Biochemist: The target is a ThiJ/PfpI family protein from Staphylococcaceae: MTKIMIVNTSIDYFGNSEAPTGLWLSELVHFYDEFKNTNVKIDIFNITGGQTPIDPVSLNLLMLDKMTKMYYRNERFMDLLHYCQPIDQAQPENYDTIYFTGGHGVMYDFPENKYIQNAVNIIYNKGGIVSAVCHGIAALLNVIDTNGNYFLQNKKSLGFQILKKFWQDETV

The starting design is a 76-residue minibinder: MFVVVLFAKNFTIVIVVDGGEPTIKARFDDEDEEEFDPEEFEDFDDGRVRFTFGDYEFVVGYSEDAPFLYAIQILR

Modelled complex:
Amino acid sequence: MTKIMIVNTSIDYFGNSEAPTGLWLSELVHFYDEFKNTNVKIDIFNITGGQTPIDPVSLNLLMLDKMTKMYYRNERFMDLLHYCQPIDQAQPENYDTIYFTGGHGVMYDFPENKYIQNAVNIIYNKGGIVSAVCHGIAALLNVIDTNGNYFLQNKKSLGFQILKKFWQDETV
Amino acid sequence: MFVVVLFAKNFTIVIVVDGGEPTIKARFDDEDEEEFDPEEFEDFDDGRVRFTFGDYEFVVGYSEDAPFLYAIQILR
Repeated sequence: MTKIMIVNTSIDYFGNSEAPTGLWLSELVHFYDEFKNTNVKIDIFNITGGQTPIDPVSLNLLMLDKMTKMYYRNERFMDLLHYCQPIDQAQPENYDTIYFTGGHGVMYDFPENKYIQNAVNIIYNKGGIVSAVCHGIAALLNVIDTNGNYFLQNKKSLGFQILKKFWQDETV
Repeated sequence: MFVVVLFAKNFTIVIVVDGGEPTIKARFDDEDEEEFDPEEFEDFDDGRVRFTFGDYEFVVGYSEDAPFLYAIQILR
């Protein structure tokens, strides 16, 4: 049975800013929905546990796609976001895939998280898949592989364009 | 702009959507990087695109109302 762990940000506000942030909800929903009629098991984590903050811009119901609206209105689904386990309680050896969602808040709690870095190495080295969407790529920036190299270093042409684009978007 | 990456020991996939159709770049093992045109994929009408590369089948999902991207191995 294939098992997937999803990791979401726990950041609700930018640094010293009053600007809210959080999970970009559609990035979770569309991934999650793909497996609804499969034998795949999905466990959802965030960084600190408990309630997962959702970026209010991602909840603009006038512009939100139909599938994301349906999941947002589903109480059982939303309970998965309210009562998340923290990443430090995950057992990455039990998963075949790790998926990092986005939202600009990930820049504050993904890059330096040692439990993320451990999970990436465990899953990748056992032949699993390490995946990320948009800003969720920040989870991979500081991962050092078992050879002492940056994880993204050996993914040059593809990784370089992604890192350059990500860096331009996140430079303050 | 919307980006998804998948990294495994035997493949790397990057998918980019920048205002239009997705661009899919993939590399298997030590082969050269290849780029795939989404019009070459089977199932454009349901907002999901499936492609086969090597021994794997991948799904790229995006919606009519808001672009999003993912890819997942659905074969071994």

How does it sit?

Structural biologist: Its first strand pairs with the target's backbone from Val130 to Cys134. Its seventh lies against the target's helix at His30 to Phe35, and its second and third reach target Leu158. All structures and outcomes here are computed, so real binding may differ.

Biochemist: In the binder, Val3 touches target Cys134 and Ile137, Lys9 target Tyr124 and Asn125, and Thr12 target Leu158. Any predicted binding penalty from Val3Trp, Lys9Phe and Thr12Ser?

Structural biologist: Yes, a large one. The model finds no reliable placement. Tryptophan may crowd the paired strands, but the substitutions can't be separated.

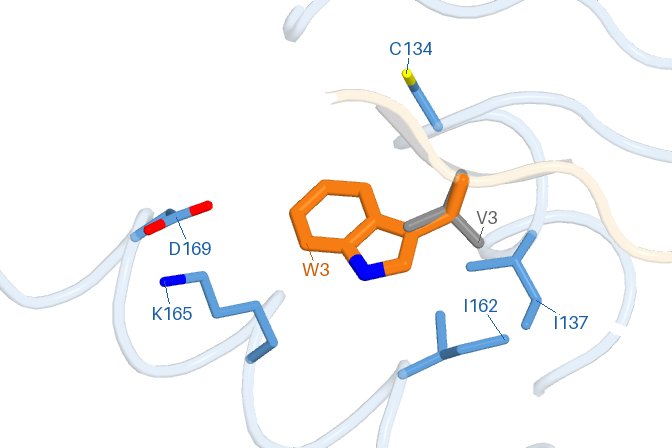
Binder Val3Trp near target Cys134 and Ile137, with the old side chain gray, the new one orange and target residues blue. The close-ups each come from a single predicted structure, whose polar contacts are dashed; only those that persist from model to model count as bonds in the text.

Biochemist: Binder Lys25 rests on target Leu158, Arg48 forms a salt bridge with target Glu34, and Ser63 grazes target His30 and Asp65. Lys25Leu, Arg48Asn and Ser63Met: keep or toss?

Structural biologist: Predicted binding is about level, so the running best stays. Leucine still meets Leu158, methionine leans on His30, and asparagine gives up the salt bridge. That bridge is either dispensable or compensated for.

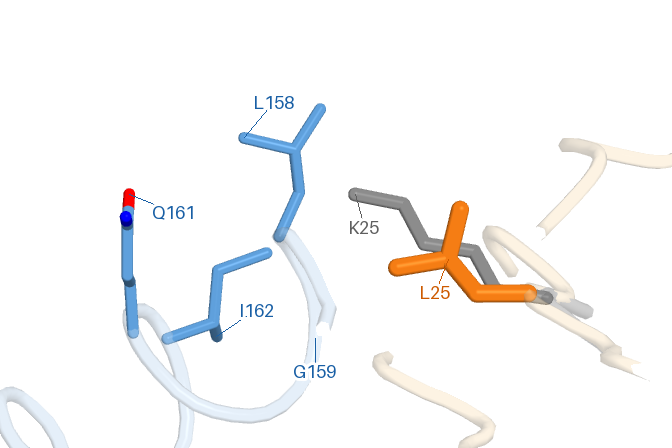
Binder Lys25Leu beside target Leu158 and Ile162.

Biochemist: Binder Val14 contacts target Leu158, while Tyr70 touches target His30 and hydrogen-bonds to target Glu34. Is the Val14Pro, Tyr70Trp design predicted to bind more tightly than the running best?

Structural biologist: No, far less tightly, without a trustworthy pose. Proline lacks a backbone NH and could disrupt the binder's second strand, though tryptophan might contribute too.

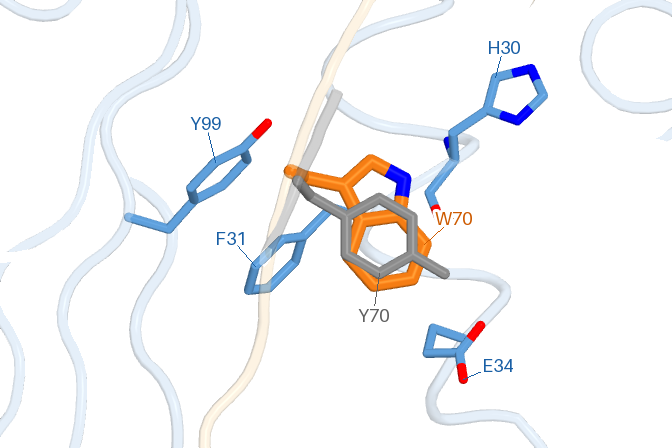
Binder Tyr70Trp with target His30, Phe31 and Glu34.

Biochemist: Binder Arg27 just brushes target Asn154, and Leu69 target Val133. Are Arg27His and Leu69Met likely to make the binder stickier?

Structural biologist: No, the prediction is about unchanged, and neither is adopted. Neither new residue holds a steady target contact, suggesting that both positions are peripheral here.

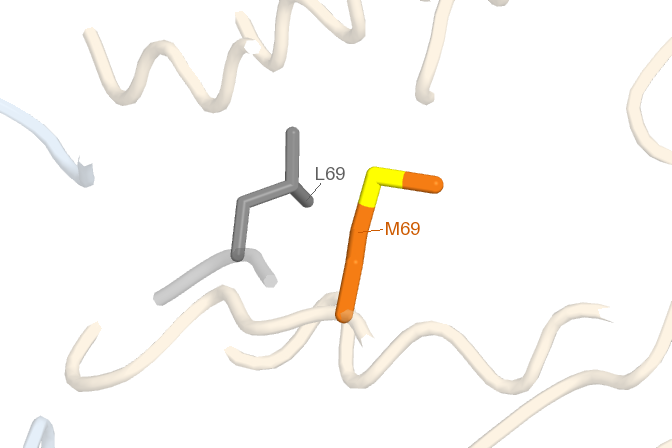
Binder Leu69Met, with the old binder laid onto the new pose and no target residue close enough to draw.

Biochemist: Binder Phe7 nestles among target Leu140, Phe151, Leu152 and Lys155. Binder Val4 touches target Val133, and Glu33 target Leu158. Any computed penalty from Val4Ile, Phe7His and Glu33Thr?

Structural biologist: Yes, a heavy one, and the pose becomes uncertain. My suspect is polar histidine in that greasy pocket, although it isn't isolated.

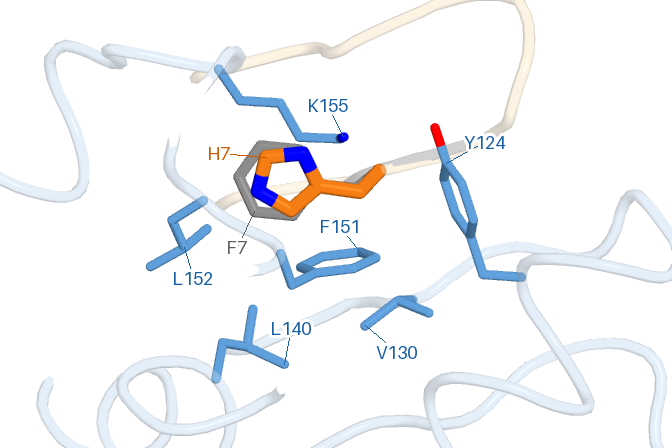
Binder Phe7His among target Leu140, Phe151, Leu152 and Lys155.

Biochemist: Binder Phe7 fills that pocket, and Gln73 lies on target Ile129. Phe7Asn with Gln73Leu: keep or toss?

Structural biologist: Toss; predicted binding worsens greatly, with no dependable pose. Burying an amide sheds water without replacing its hydrogen bonds, a plausible cost, though Gln73Leu may share responsibility.

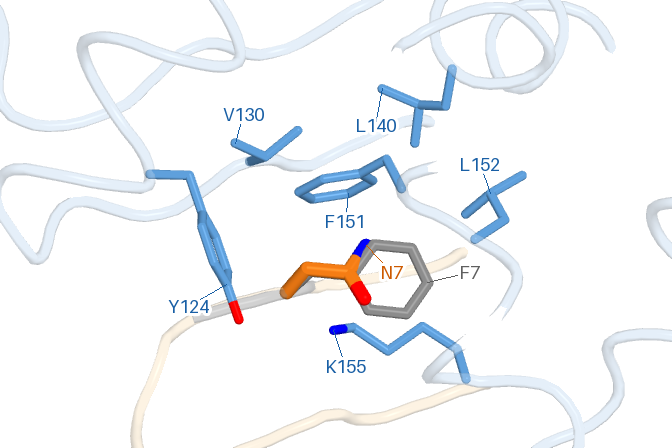
Binder Phe7Asn among target Leu140, Phe151, Leu152 and Lys155.

Biochemist: Would Phe7Ile in that pocket, with Ala66Lys where the binder skims target Asp65, bind more tightly in the model?

Structural biologist: No, about as tightly, so the running best stands. Isoleucine keeps the backbone bond to target Val130 and touches target Tyr124, Phe151 and Lys155. Lysine only grazes target Met63. The pocket seems to need a hydrophobic side chain, not necessarily a ring.

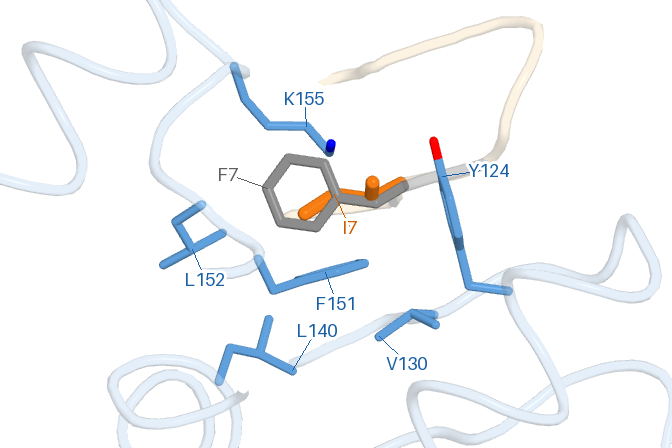
Binder Phe7Ile with target Tyr124, Val130, Phe151 and Lys155.

Biochemist: Binder Ala8 lightly touches target Tyr124, Gly128 and Ile129. Binder Glu33 meets target Leu158, and Ser63 skims target His30 and Asp65. Are Ala8Ile, Glu33Pro and Ser63Ala likely to add stickiness?

Structural biologist: No, the design is likely far less sticky. It has no convincing pose, so there are no contacts to explain why.

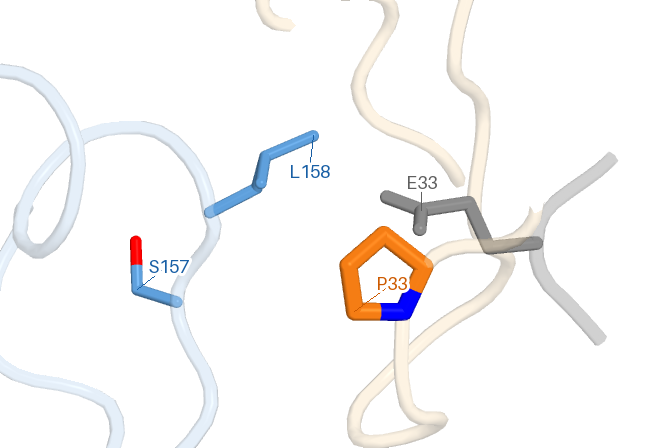
Binder Glu33Pro beside target Ser157 and Leu158.

Biochemist: Binder Phe2 covers target Val133 and Cys134, Ser63 is near target His30 and Asp65, and Tyr70 bonds to target Glu34. Any predicted penalty from Phe2Trp, Ser63Val and Tyr70Trp?

Structural biologist: None, and no bonus, so nothing carries forward. Binder Trp2 retains Cys134, Val63 meets Asp65, and Trp70 lies on His30 and Glu34 without the hydrogen bond. Tryptophan can fit there, which points toward Val14Pro in the earlier collapse.

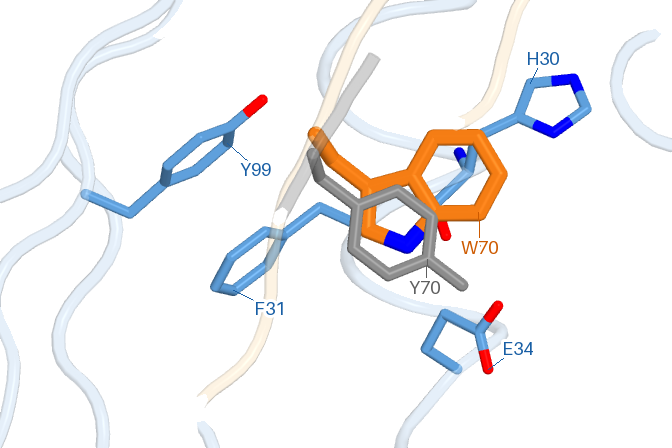
Binder Tyr70Trp with target His30, Phe31 and Glu34.

Biochemist: Binder Phe2 sits on target Val133 and Cys134, and Arg48 pairs with target Glu34. Phe2Leu with Arg48Lys: keep or toss?

Structural biologist: Keep; predicted binding improves, making this the running best. Leucine retains Cys134 and lysine preserves the salt bridge. Binder Pro67 gains packing and a backbone hydrogen bond with target Trp24, and binder Phe68 reaches target Ser26. Smaller side chains may let the binder settle better, but neither earns the credit alone.

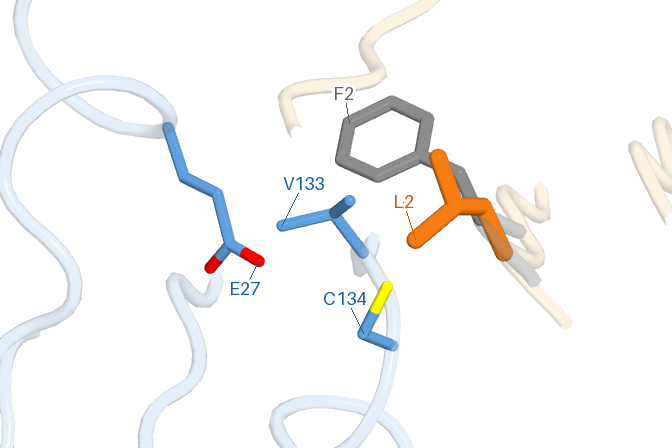
Binder Phe2Leu near target Glu27, Val133 and Cys134.

Biochemist: Binder Val5 bonds to target Ser131 and Ala132 and packs against Ala132 and Ile137. Binder Lys25 now grazes target Leu158, which Glu33 touches. Is the Val5Leu, Lys25Arg, Glu33His design predicted to bind more tightly than the running best?

Structural biologist: No, less tightly. Leucine keeps the bonds but trades packing on Ala132 for target Leu163. Arginine meets Leu158, while histidine has no steady contact. Valine's compact, strand-favoring shape may suit that spot better.

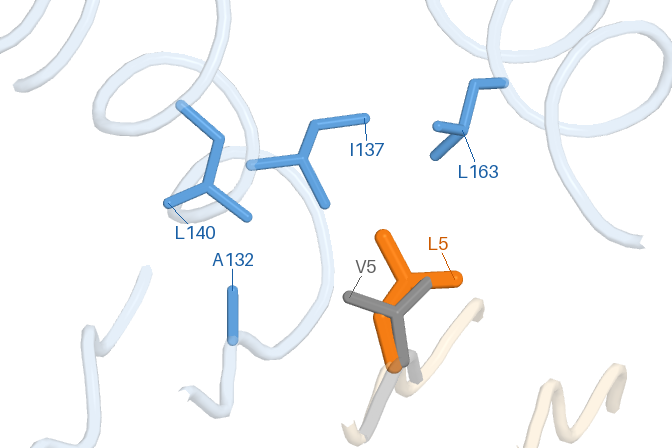
Binder Val5Leu among target Ala132, Ile137, Leu140 and Leu163.

Biochemist: Binder Ala8 is close to target Ile129, and Phe68 rests on target Ser26 and His30. Are Ala8Glu and Phe68Gln likely to make it stickier?

Structural biologist: No, likely much less sticky. Glutamate contacts Ile129, which binder Phe11 loses. Glutamine bonds to Ser26 but leaves His30. Both the lost ring and a charge beside a hydrophobic residue could hurt.

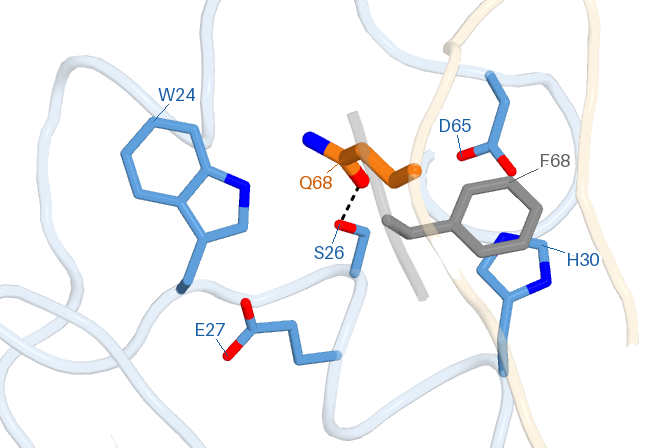
Binder Phe68Gln near target Trp24, Ser26 and His30.

Biochemist: Binder Lys48 holds the salt bridge to target Glu34, and Phe68 covers target Ser26 and His30. Any modelled penalty from Lys48Gln and Phe68Leu?

Structural biologist: Yes, a penalty. Glutamine keeps a hydrogen bond to Glu34, and leucine merely brushes target Val133. Since an earlier design tolerates losing the bridge, I lean toward the missing ring as the cause.

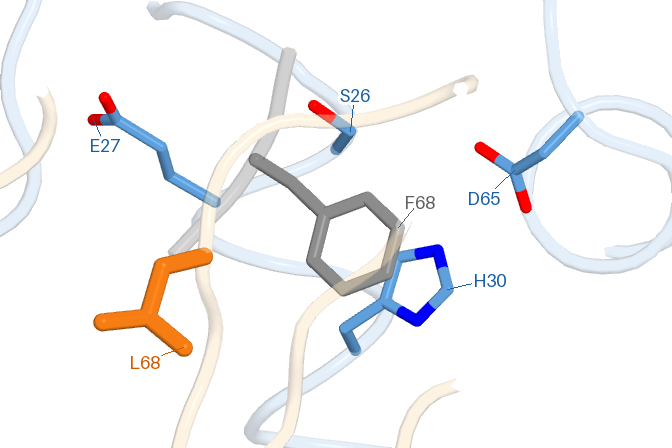
Binder Phe68Leu near target Ser26, Glu27 and His30.

Biochemist: Binder Glu33 touches target Leu158, Phe68 target Ser26 and His30, and Tyr70 target His30 and Glu34. Glu33Pro, Phe68Trp and Tyr70Val: keep or toss?

Structural biologist: Either; predicted binding hardly moves, so the running best remains. Proline keeps Leu158, tryptophan keeps His30, and valine only skims target Phe31 and Tyr99. A ring at binder position 68 apparently matters more than one at 70.

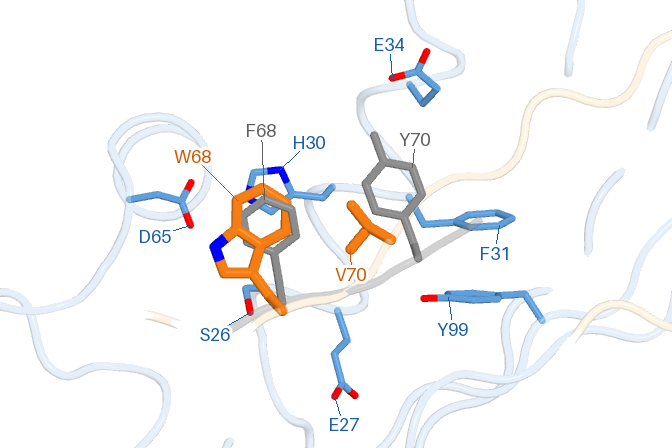
Binder Tyr70Val and Phe68Trp with target His30, Phe31, Glu34 and Tyr99.

Biochemist: Binder Ala8 grazes target Ile129, Phe68 lies on target Ser26 and His30, and Leu69 brushes target Glu27, Tyr99 and Val133. Should Ala8Leu, Phe68Ser and Leu69Met tighten binding in the model?

Structural biologist: No, it's predicted to be far looser. Leucine meets Ile129, serine bonds to Ser26, and methionine spreads over Ser26, Glu27 and His30. But binder Val3 and Val5 lose contacts, suggesting that the binder shifts and disturbs its first strand.

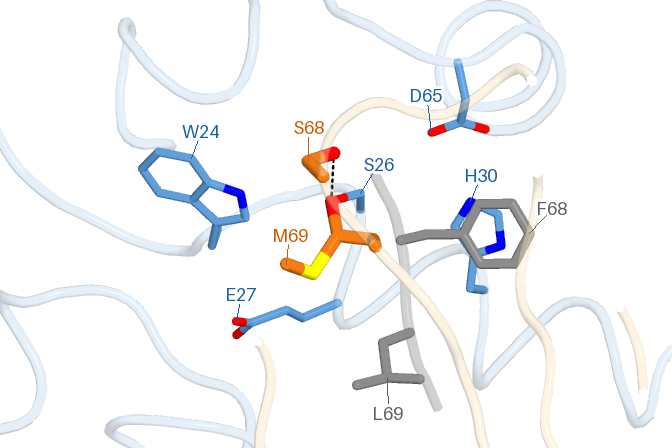
Binder Leu69Met and Phe68Ser near target Ser26, Glu27 and His30, with the old binder laid onto the new pose.

Biochemist: Binder Lys25 is just within reach of target Leu158, and Phe68 contacts target Ser26 and His30. Are Lys25Glu and Phe68Asn likely to add stickiness?

Structural biologist: No, likely less sticky. Glutamate packs against Leu158 and bonds to target Gly159's backbone, but asparagine hardly reaches Ser26. Losing the ring against His30 again seems the likelier cause.

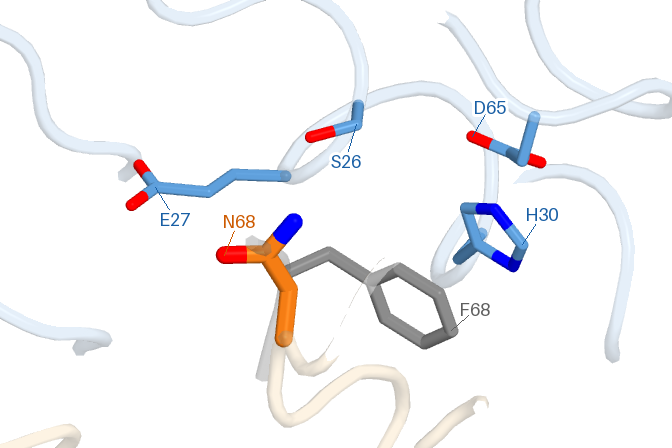
Binder Phe68Asn near target Ser26, Glu27 and His30.

Biochemist: Binder Ala8 skims target Tyr124, Gly128 and Ile129. Binder Ile72 touches target Phe31, Glu34 and Phe35, and Leu75 target Thr2. Any predicted penalty from Ala8His, Ile72Tyr and Leu75Pro?

Structural biologist: None; it's a large bonus, and this becomes the running best. Histidine lies on Ile129 and bonds to target Gly127's backbone. Tyrosine bonds to Glu34 while retaining Phe35, and proline only grazes Thr2. Binder Arg27 also gains a bond to target Asn154's backbone. Rings that both pack and hydrogen-bond probably suit these partly polar sites, though no substitution is isolated.

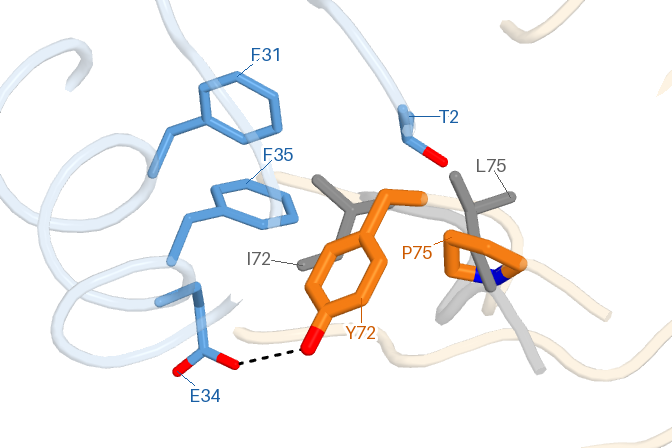
Binder Ile72Tyr and Leu75Pro with target Thr2, Phe31, Glu34 and Phe35.

Biochemist: Which design is best overall?

Structural biologist: That one, carrying Phe2Leu, Ala8His, Arg48Lys, Ile72Tyr and Leu75Pro. It's predicted to bind far better than the start, with a confident interface: MLVVVLFHKNFTIVIVVDGGEPTIKARFDDEDEEEFDPEEFEDFDDGKVRFTFGDYEFVVGYSEDAPFLYAYQIPR

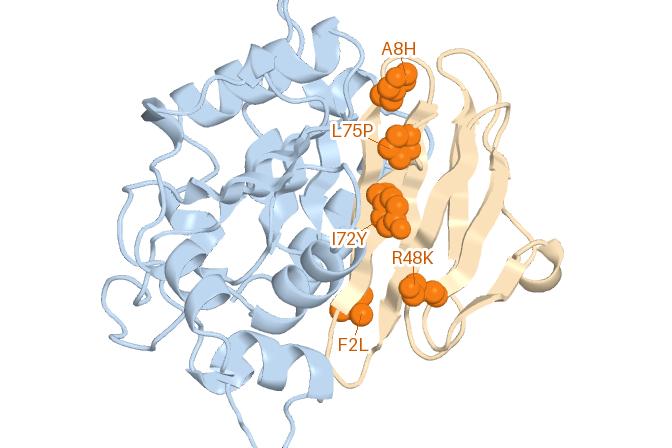
The final complex, with the target pale blue, the binder pale orange and side chains that differ from the start as orange spheres.

Biochemist: What does this target want from a binder?

Structural biologist: The predictions favor a first strand paired with target Val130 to Cys134, with valines at binder positions 3 and 5 and a hydrophobic residue at 7 facing target Phe151. Against the target's helix, they favor an aromatic at binder position 68 for His30, and Lys48 and Tyr72 for Glu34, while binder position 70 is more forgiving. Binder Leu2 and His8 belong to the improved designs, whereas isoleucine, leucine and glutamate at 8 appear only in much poorer ones.

With the caution that substitutions always come in groups, the predictions argue against polar residues at binder position 7, nonaromatic ones at 68, extra bulk at 3 or 5, and proline within the second strand.